# Substitutions in a nanobody against a Cytophagales DNA topoisomerase

The starting design was a 115-residue nanobody (VHH), modelled across helices and loops of a Cytophagales DNA topoisomerase (ATP-hydrolyzing). Every structure and every effect on binding described here was a computational prediction, not a measurement.

Target sequence, possibly a single domain: MDFEKLDVELSKIVQLRIKLSEITYADPNYDDIEEELHDLEDDLNEEFGDELEGKLEDIYATLVSDNDVLLPSAYLANKYVPMLPDARGVITYDVQGREGVPIESEQFDGQDVRIVLVPNPTRFVMVINGKSLKDLWRSR

Starting design: EVQLVESGGGLVQAGESLRLSCAASGSIKYMFLMGWYRQPPGKQREGVAAIYNGKKTVYAESVKGRFAISKANAKNTVYLQMNSLRPEDTAVYYCKVWENVINYWGQGTQVTVSS

In silico complex, binder last:
Amino acid sequence: MDFEKLDVELSKIVQLRIKLSEITYADPNYDDIEEELHDLEDDLNEEFGDELEGKLEDIYATLVSDNDVLLPSAYLANKYVPMLPDARGVITYDVQGREGVPIESEQFDGQDVRIVLVPNPTRFVMVINGKSLKDLWRSR
Amino acid sequence: EVQLVESGGGLVQAGESLRLSCAASGSIKYMFLMGWYRQPPGKQREGVAAIYNGKKTVYAESVKGRFAISKANAKNTVYLQMNSLRPEDTAVYYCKVWENVINYWGQGTQVTVSS
């Protein structure tokens, strides 16, 4: 319901995931960043889980998929690619490679189809064969 | 709170170079992005260059190959090296810093490129 808050919280998660990917266990901040990321992902599932799972149920029905809907944090990518911020300072993200939760659907038989959660705006994006992106649902 | 101190603007002739700097200070832990915007006369503000986590650089198409962004990690200072300047590069240049989701803007510095 509060999509502005959702965008803010999801952006924090994505930024910390990117930060964590750039450091090693030798970094004195590693454990603190990992703990904060874990807490934020738990908060995402707690606060927005019911609403986002409802959107995912609609998506799976549209794609005629028998797969189980997972908690929203399962749809986070391991690799977000930040883009040049827009005129208002909003950072958008690309997703490259085979990221997200795989799904099985007769419509895409023989293809690698995955769903990924992406901020700004918060949306579920379908990734086909690690390349083609299509918005399945947008918060705006 | 983060404070930004910009420097390096001025008047130059086409083909010359200029280096902008922006020093960020204050309580800074998760600085995700430092970057530069510009606002040409009578136009919308536009992104010029950004550096994410001191590593990944991105550029507007109009400045690729001419501008270079870099960061001095020990100082939380970002630089914009502007080479082969053109009259259309004339603008107020703004430093911008993202810490988590909080955005900080500099006051801007004028760059004027005469032909």

Numbering runs sequentially along each chain rather than by an antibody scheme, and residues belong to the binder unless labelled as the target's.

On the helical side, Y30 touched target I33, N53 hydrogen-bonded to target E22, and V101 lay against target K12. F32 bridged the helical and loop surfaces, touching target Q15, I18 and I91. Along the loop, Y52, Y37 and W98 hydrogen-bonded to the backbone of target M83, D86 and G89, respectively.

## K56H/K96R

K56 in CDR2 rested on target P82, while K96 in CDR3 grazed target G89. Substituting both was predicted to improve binding, and this design became the current lead.

H56 and R96 each packed against the same partner and hydrogen-bonded to its backbone, though V101 lost target K12. Gripping the loop's exposed backbone probably helped, but neither substitution was tested alone.

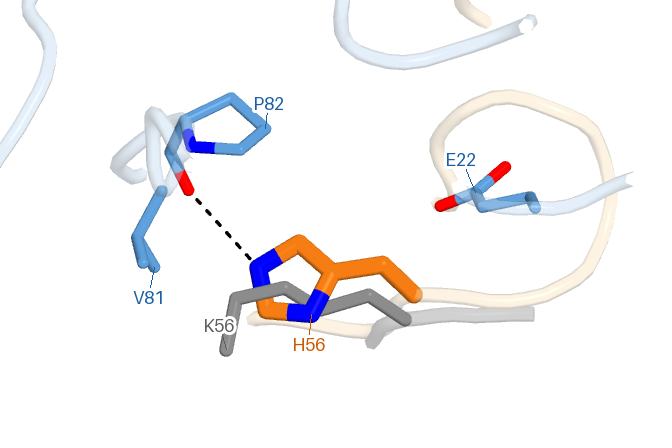
K56H near target E22, V81 and P82, with the old side chain gray, the new one orange and target residues blue. These views use one predicted model apiece and draw its polar contacts as dashes; the text counts only contacts that most of the models share.

## F32P/Y52S

F32 in CDR1 touched target Q15, I18 and I91, and Y52 in CDR2 lay against target P82 and I91 while bonding to the target M83 backbone. The variant's predicted affinity came out far behind the current lead's, and it was dropped.

No reliable pose emerged. Removing two aromatic rings plausibly stripped the packing around target I91, and proline may also have distorted CDR1.

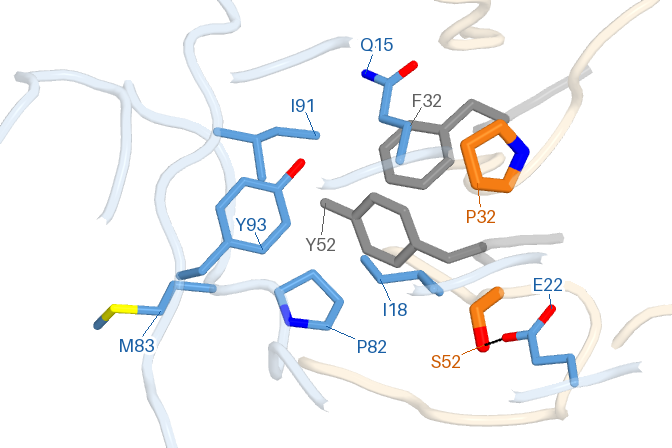
F32P/Y52S with target Q15, I18, P82, M83 and I91.

## N103D

N103 in CDR3 had no consistent contact with the target. The N103D variant was predicted to bind more strongly and became the current lead.

D103 made no steady contact either. Elsewhere, W98 gained packing on target Q15, and Y37 lost its bond to target D86. These contacts did not readily explain the gain.

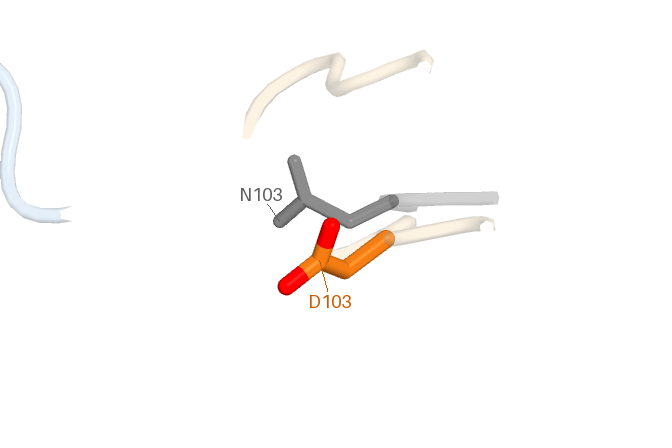
N103D, with no target residue close enough to draw.

## K55R

K55 in CDR2 hydrogen-bonded to the backbone of target E22. Arginine here left the computed affinity about unchanged, so the current lead kept lysine.

R55 only brushed target E22, suggesting that the lysine's hydrogen bond had contributed little.

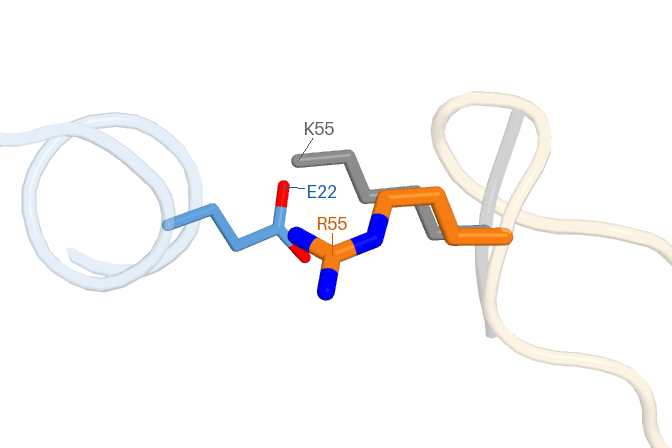
K55R beside target E22.

## K55G/R96K/N100L

K55 and R96 bonded to the backbone of target E22 and G89, respectively, while N100 in CDR3 skimmed target S11, K12 and Q15. Modelled affinity sank far below that of the current lead, which stayed in place.

The binder could not be placed with confidence. Giving up arginine's hold on the loop was a plausible cause, though the other substitutions could have contributed.

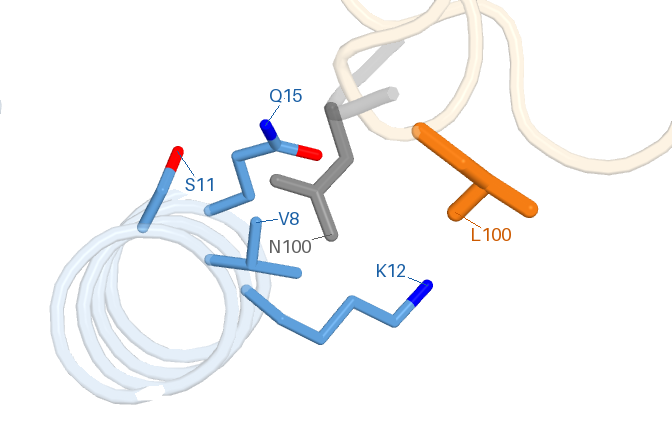
N100L, laid onto the earlier design's pose, with target V8, S11, K12 and Q15.

## Y52H/V58I/N100G

Y52 packed against target P82, M83 and I91, V58 in CDR2 touched target M83 and L84, and N100 lightly met the target helix. Together, these substitutions were predicted to worsen binding greatly and were discarded.

There was no dependable pose to inspect. Histidine's smaller, more polar ring may have covered the loop poorly, but its effect was not isolated.

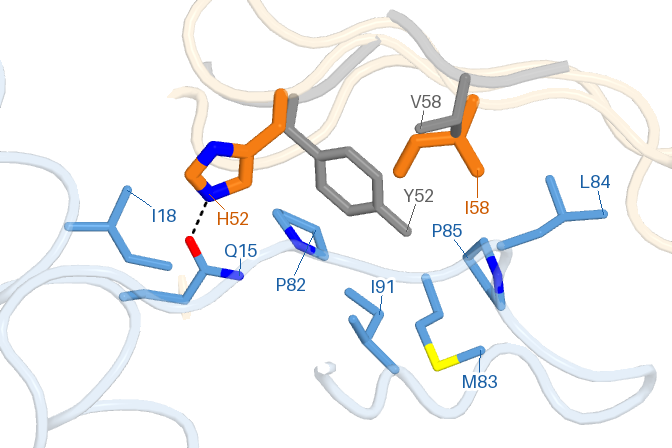
Y52H/V58I with target P82, M83, L84, P85 and I91.

## G54N/V58A

G54 in CDR2 had no steady partner, and V58 sat against target M83 and L84. Set against the current lead, the variant came out far behind in predicted affinity and was not kept.

N54 packed against target E22 and formed a backbone hydrogen bond with it, A58 kept both of valine's partners, and Y37 regained its bond to target D86. However, Y52 lost its packing on target M83, as did W98 on target I91. The new polar contacts may not have repaid that lost hydrophobic packing.

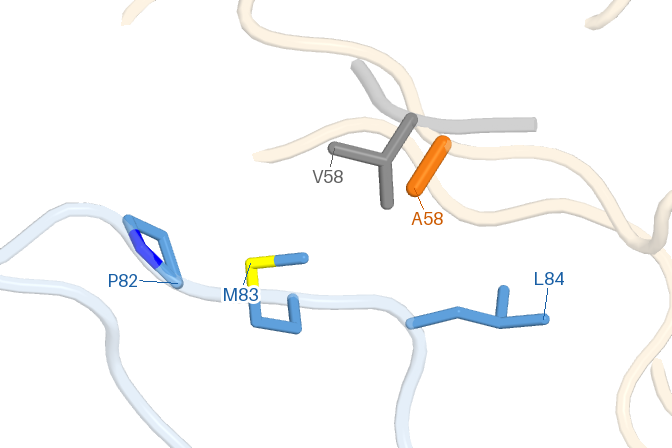
V58A with target P82, M83 and L84.

## Y30R/Y52F/R96K

Y30 in CDR1 leaned on target K19, while Y52 and R96 bonded to the backbone of target M83 and G89. This variant was expected to bind far less strongly, leaving the current lead unchanged.

Its pose was uncertain. Phenylalanine lacks tyrosine's hydroxyl and lysine lacks arginine's guanidinium, so both bonds to the loop may have failed. R30 could also have been repelled by target K19.

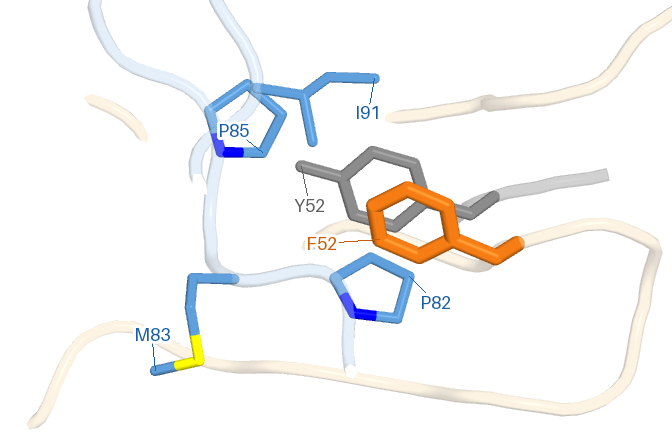
Y52F with target P82, M83, P85 and I91.

## G54N

G54, still without a steady target contact, was next substituted alone. Asparagine lowered the predicted affinity, and the current lead retained glycine.

N54 found no lasting partner, and L33 lost contact with target P85 and I91. In this background, the added side chain may have disturbed neighbouring packing. The larger drop with G54N/V58A suggested that alanine had added a cost there.

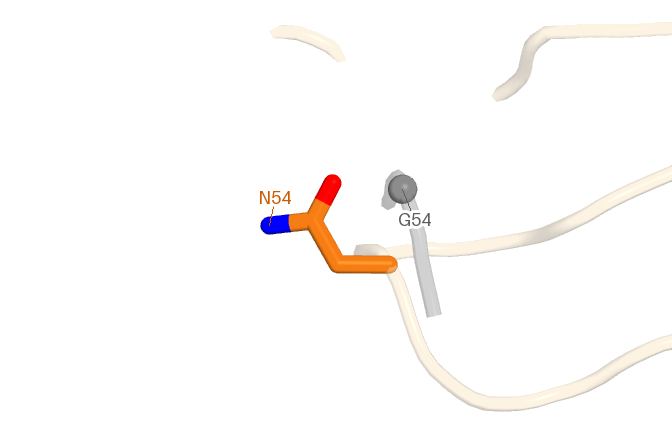
G54N, with no target residue within drawing distance.

## I28L/N53I/V58A

I28 in CDR1 made no regular contact, N53 in CDR2 packed and hydrogen-bonded with target E22, and V58 touched target M83 and L84. Predicted affinity rose above the current lead's, and all three substitutions were carried forward.

L28 had no steady partner, I53 lay against target K19, and A58 kept target L84. Y30 gained a backbone hydrogen bond with target K19, plus packing and a hydrogen bond with target D27. Isoleucine can pack along a lysine's hydrocarbon stem, which may have helped seat Y30, but the credit belonged to the combination.

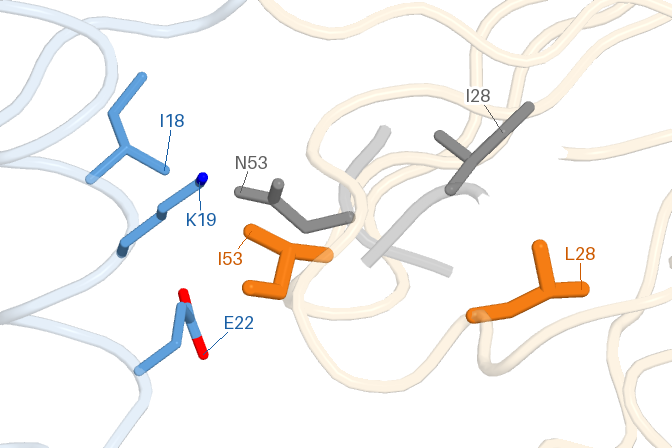
N53I/I28L with target I18, K19 and E22.

## E99W/N100L

In CDR3, E99 formed a salt bridge with target K19, while N100 touched target K12 and made a backbone hydrogen bond with target Q15. The pair of substitutions was predicted to weaken binding and was set aside.

W99 only grazed target K19, and Y30 lost its backbone bond to that residue. L100 spread across target K12, Q15 and L16, but this packing apparently did not make up for the lost salt bridge and hydrogen bonds.

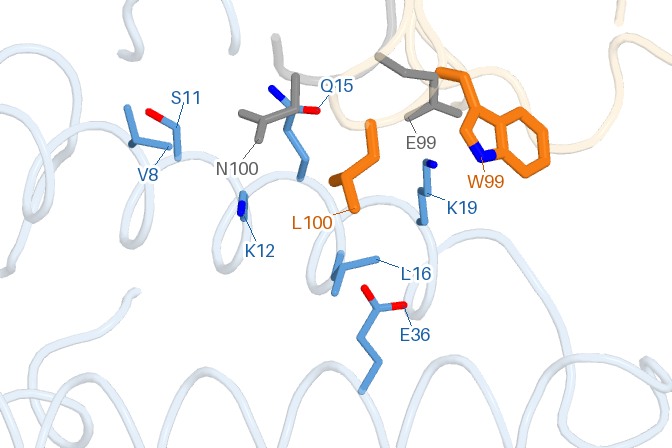
E99W/N100L with target K12, Q15, L16 and K19.

## G54N/W98L

G54 now lightly touched target E22, and W98 in CDR3 rested on target I91. The variant's computed affinity came out far ahead, making it the current lead.

N54 packed against target I18 and E22, whereas L98 merely brushed target Q15 and I91. Y30 gained packing on target K19 and I23 while losing its backbone bond to the former. A50 reached target P85, and L33 lost target I91.

Because G54N alone had scored worse earlier, its value probably depended on its surroundings. The smaller L98, the preceding I28L/N53I/V58A substitutions, or both may have let it settle against the helix.

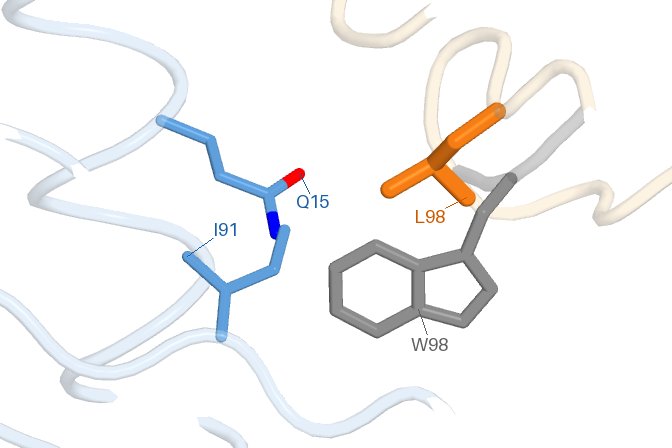
W98L with target Q15 and I91.

## V101M

V101 in CDR3 lay against target K12. The V101M variant was predicted to bind more tightly and took over as the current lead.

M101 kept the same partner, while N100 lost a hydrogen bond to target K19. Flexible methionine may have fitted the stem of target K12 better than branched valine, although no new contact accounted for the gain.

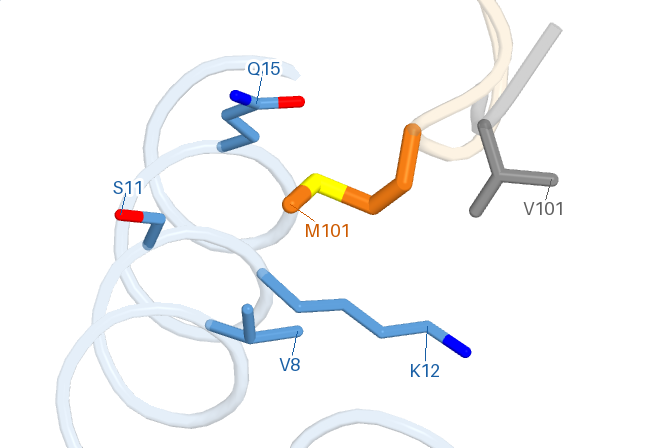
V101M with target V8, S11, K12 and Q15.

## Y30T/F32S/L98Q

Y30 packed against target K19, I23, D27 and I33 and hydrogen-bonded to target D27 and N29. F32 spanned target Q15, I18 and I91, and L98 skimmed target Q15 and I91. These substitutions sharply lowered the modelled affinity and were not adopted.

T30 retained only target K19, while S32 and Q98 each hydrogen-bonded to target Q15. Such bonds compete with water and probably could not replace the surface buried by two aromatic rings.

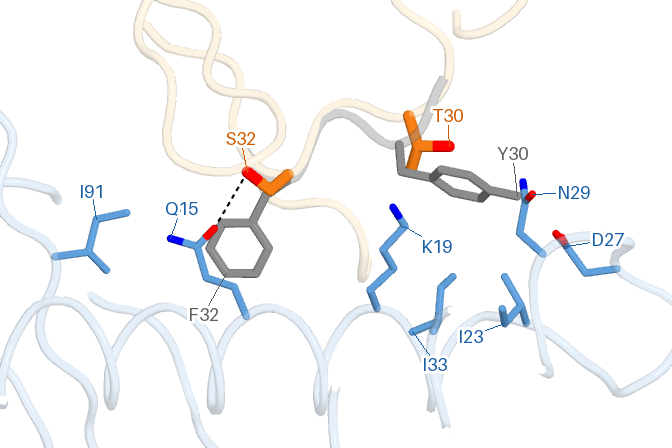
Y30T/F32S with target Q15, K19, I23, D27, N29, I33 and I91.

## F32L/M101W

F32 linked target Q15 and I18 to target I91, and M101 touched target K12. The variant's expected affinity fell below the current lead's, so neither substitution was kept.

L32 held the helix but no longer reached target I91, and N54 lost target I18. W101 covered target K12, Q15 and L16, and N100 regained its bond to target K19. Extra helix contact seemingly did not offset the broken bridge to the loop.

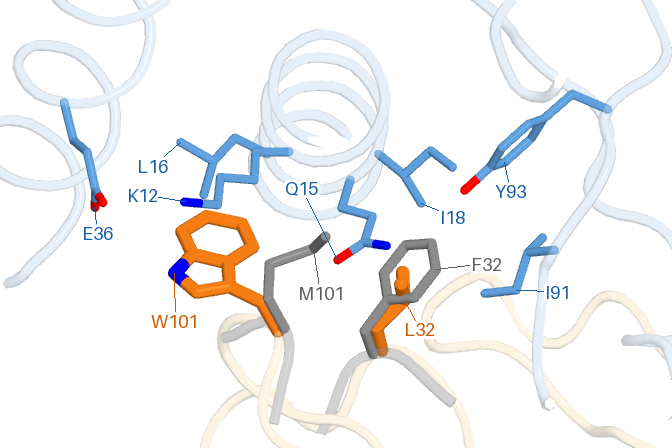
F32L/M101W with target K12, Q15, L16, I18 and I91.

## F32L/N54P

F32 spanned the target's helix and loop, while N54 sat on target I18 and E22. This pair was predicted to worsen binding greatly, and the current lead stood.

L32 again missed target I91, and P54 touched only target E22. K29 gained packing on target N29 and a salt bridge with target D32, but Y30 lost its hold on target K19 and D27. Proline's rigid backbone may have shifted the binder, compounding the loss of the phenyl ring.

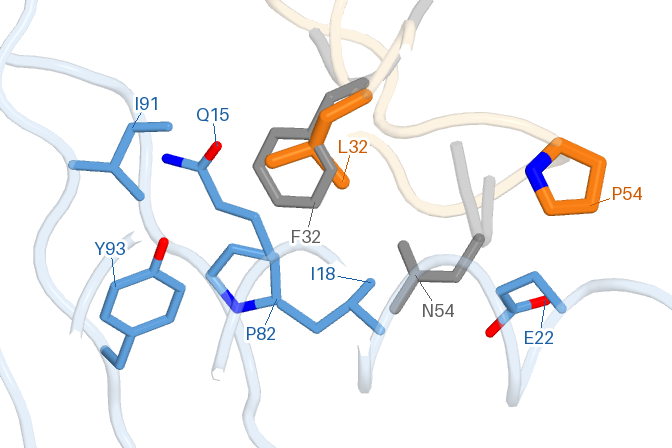
F32L/N54P with target Q15, I18, E22 and I91.

## The final design and what the target wants

The best design overall carried I28L/N53I/G54N/K56H/V58A/K96R/W98L/V101M/N103D. Its interface was modelled with confidence, and it was predicted to bind far better than the start.

Final sequence: EVQLVESGGGLVQAGESLRLSCAASGSLKYMFLMGWYRQPPGKQREGVAAIYINKHTAYAESVKGRFAISKANAKNTVYLQMNSLRPEDTAVYYCRVLENMIDYWGQGTQVTVSS

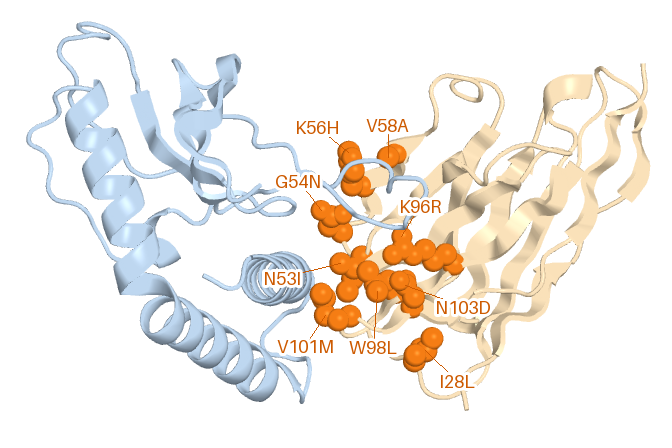
The whole final complex, with the target pale blue, the binder pale orange and side chains that differ from the start as orange spheres.

The predictions favored aromatic side chains at three positions: Y30 for packing and hydrogen bonds around target D27, F32 to bridge the helix to target I91, and Y52 to cover the loop and bond to its backbone. They also favored further hydrogen-bond donors along that backbone, with H56 at target P82 and R96 at target G89, alongside the unchanged Y37 at target D86.

Against the helix, the favored design laid hydrophobic I53 and M101 on target K19 and K12. N54, A58 and L98 appeared in improvements only in combination, while D103 helped without a steady contact.

Designs that shrank the three aromatics, returned R96 to lysine, put proline at position 54, or made both E99 and N100 hydrophobic all fared worse in the predictions. Each carried several substitutions, so these cautions apply most firmly to the combinations tried.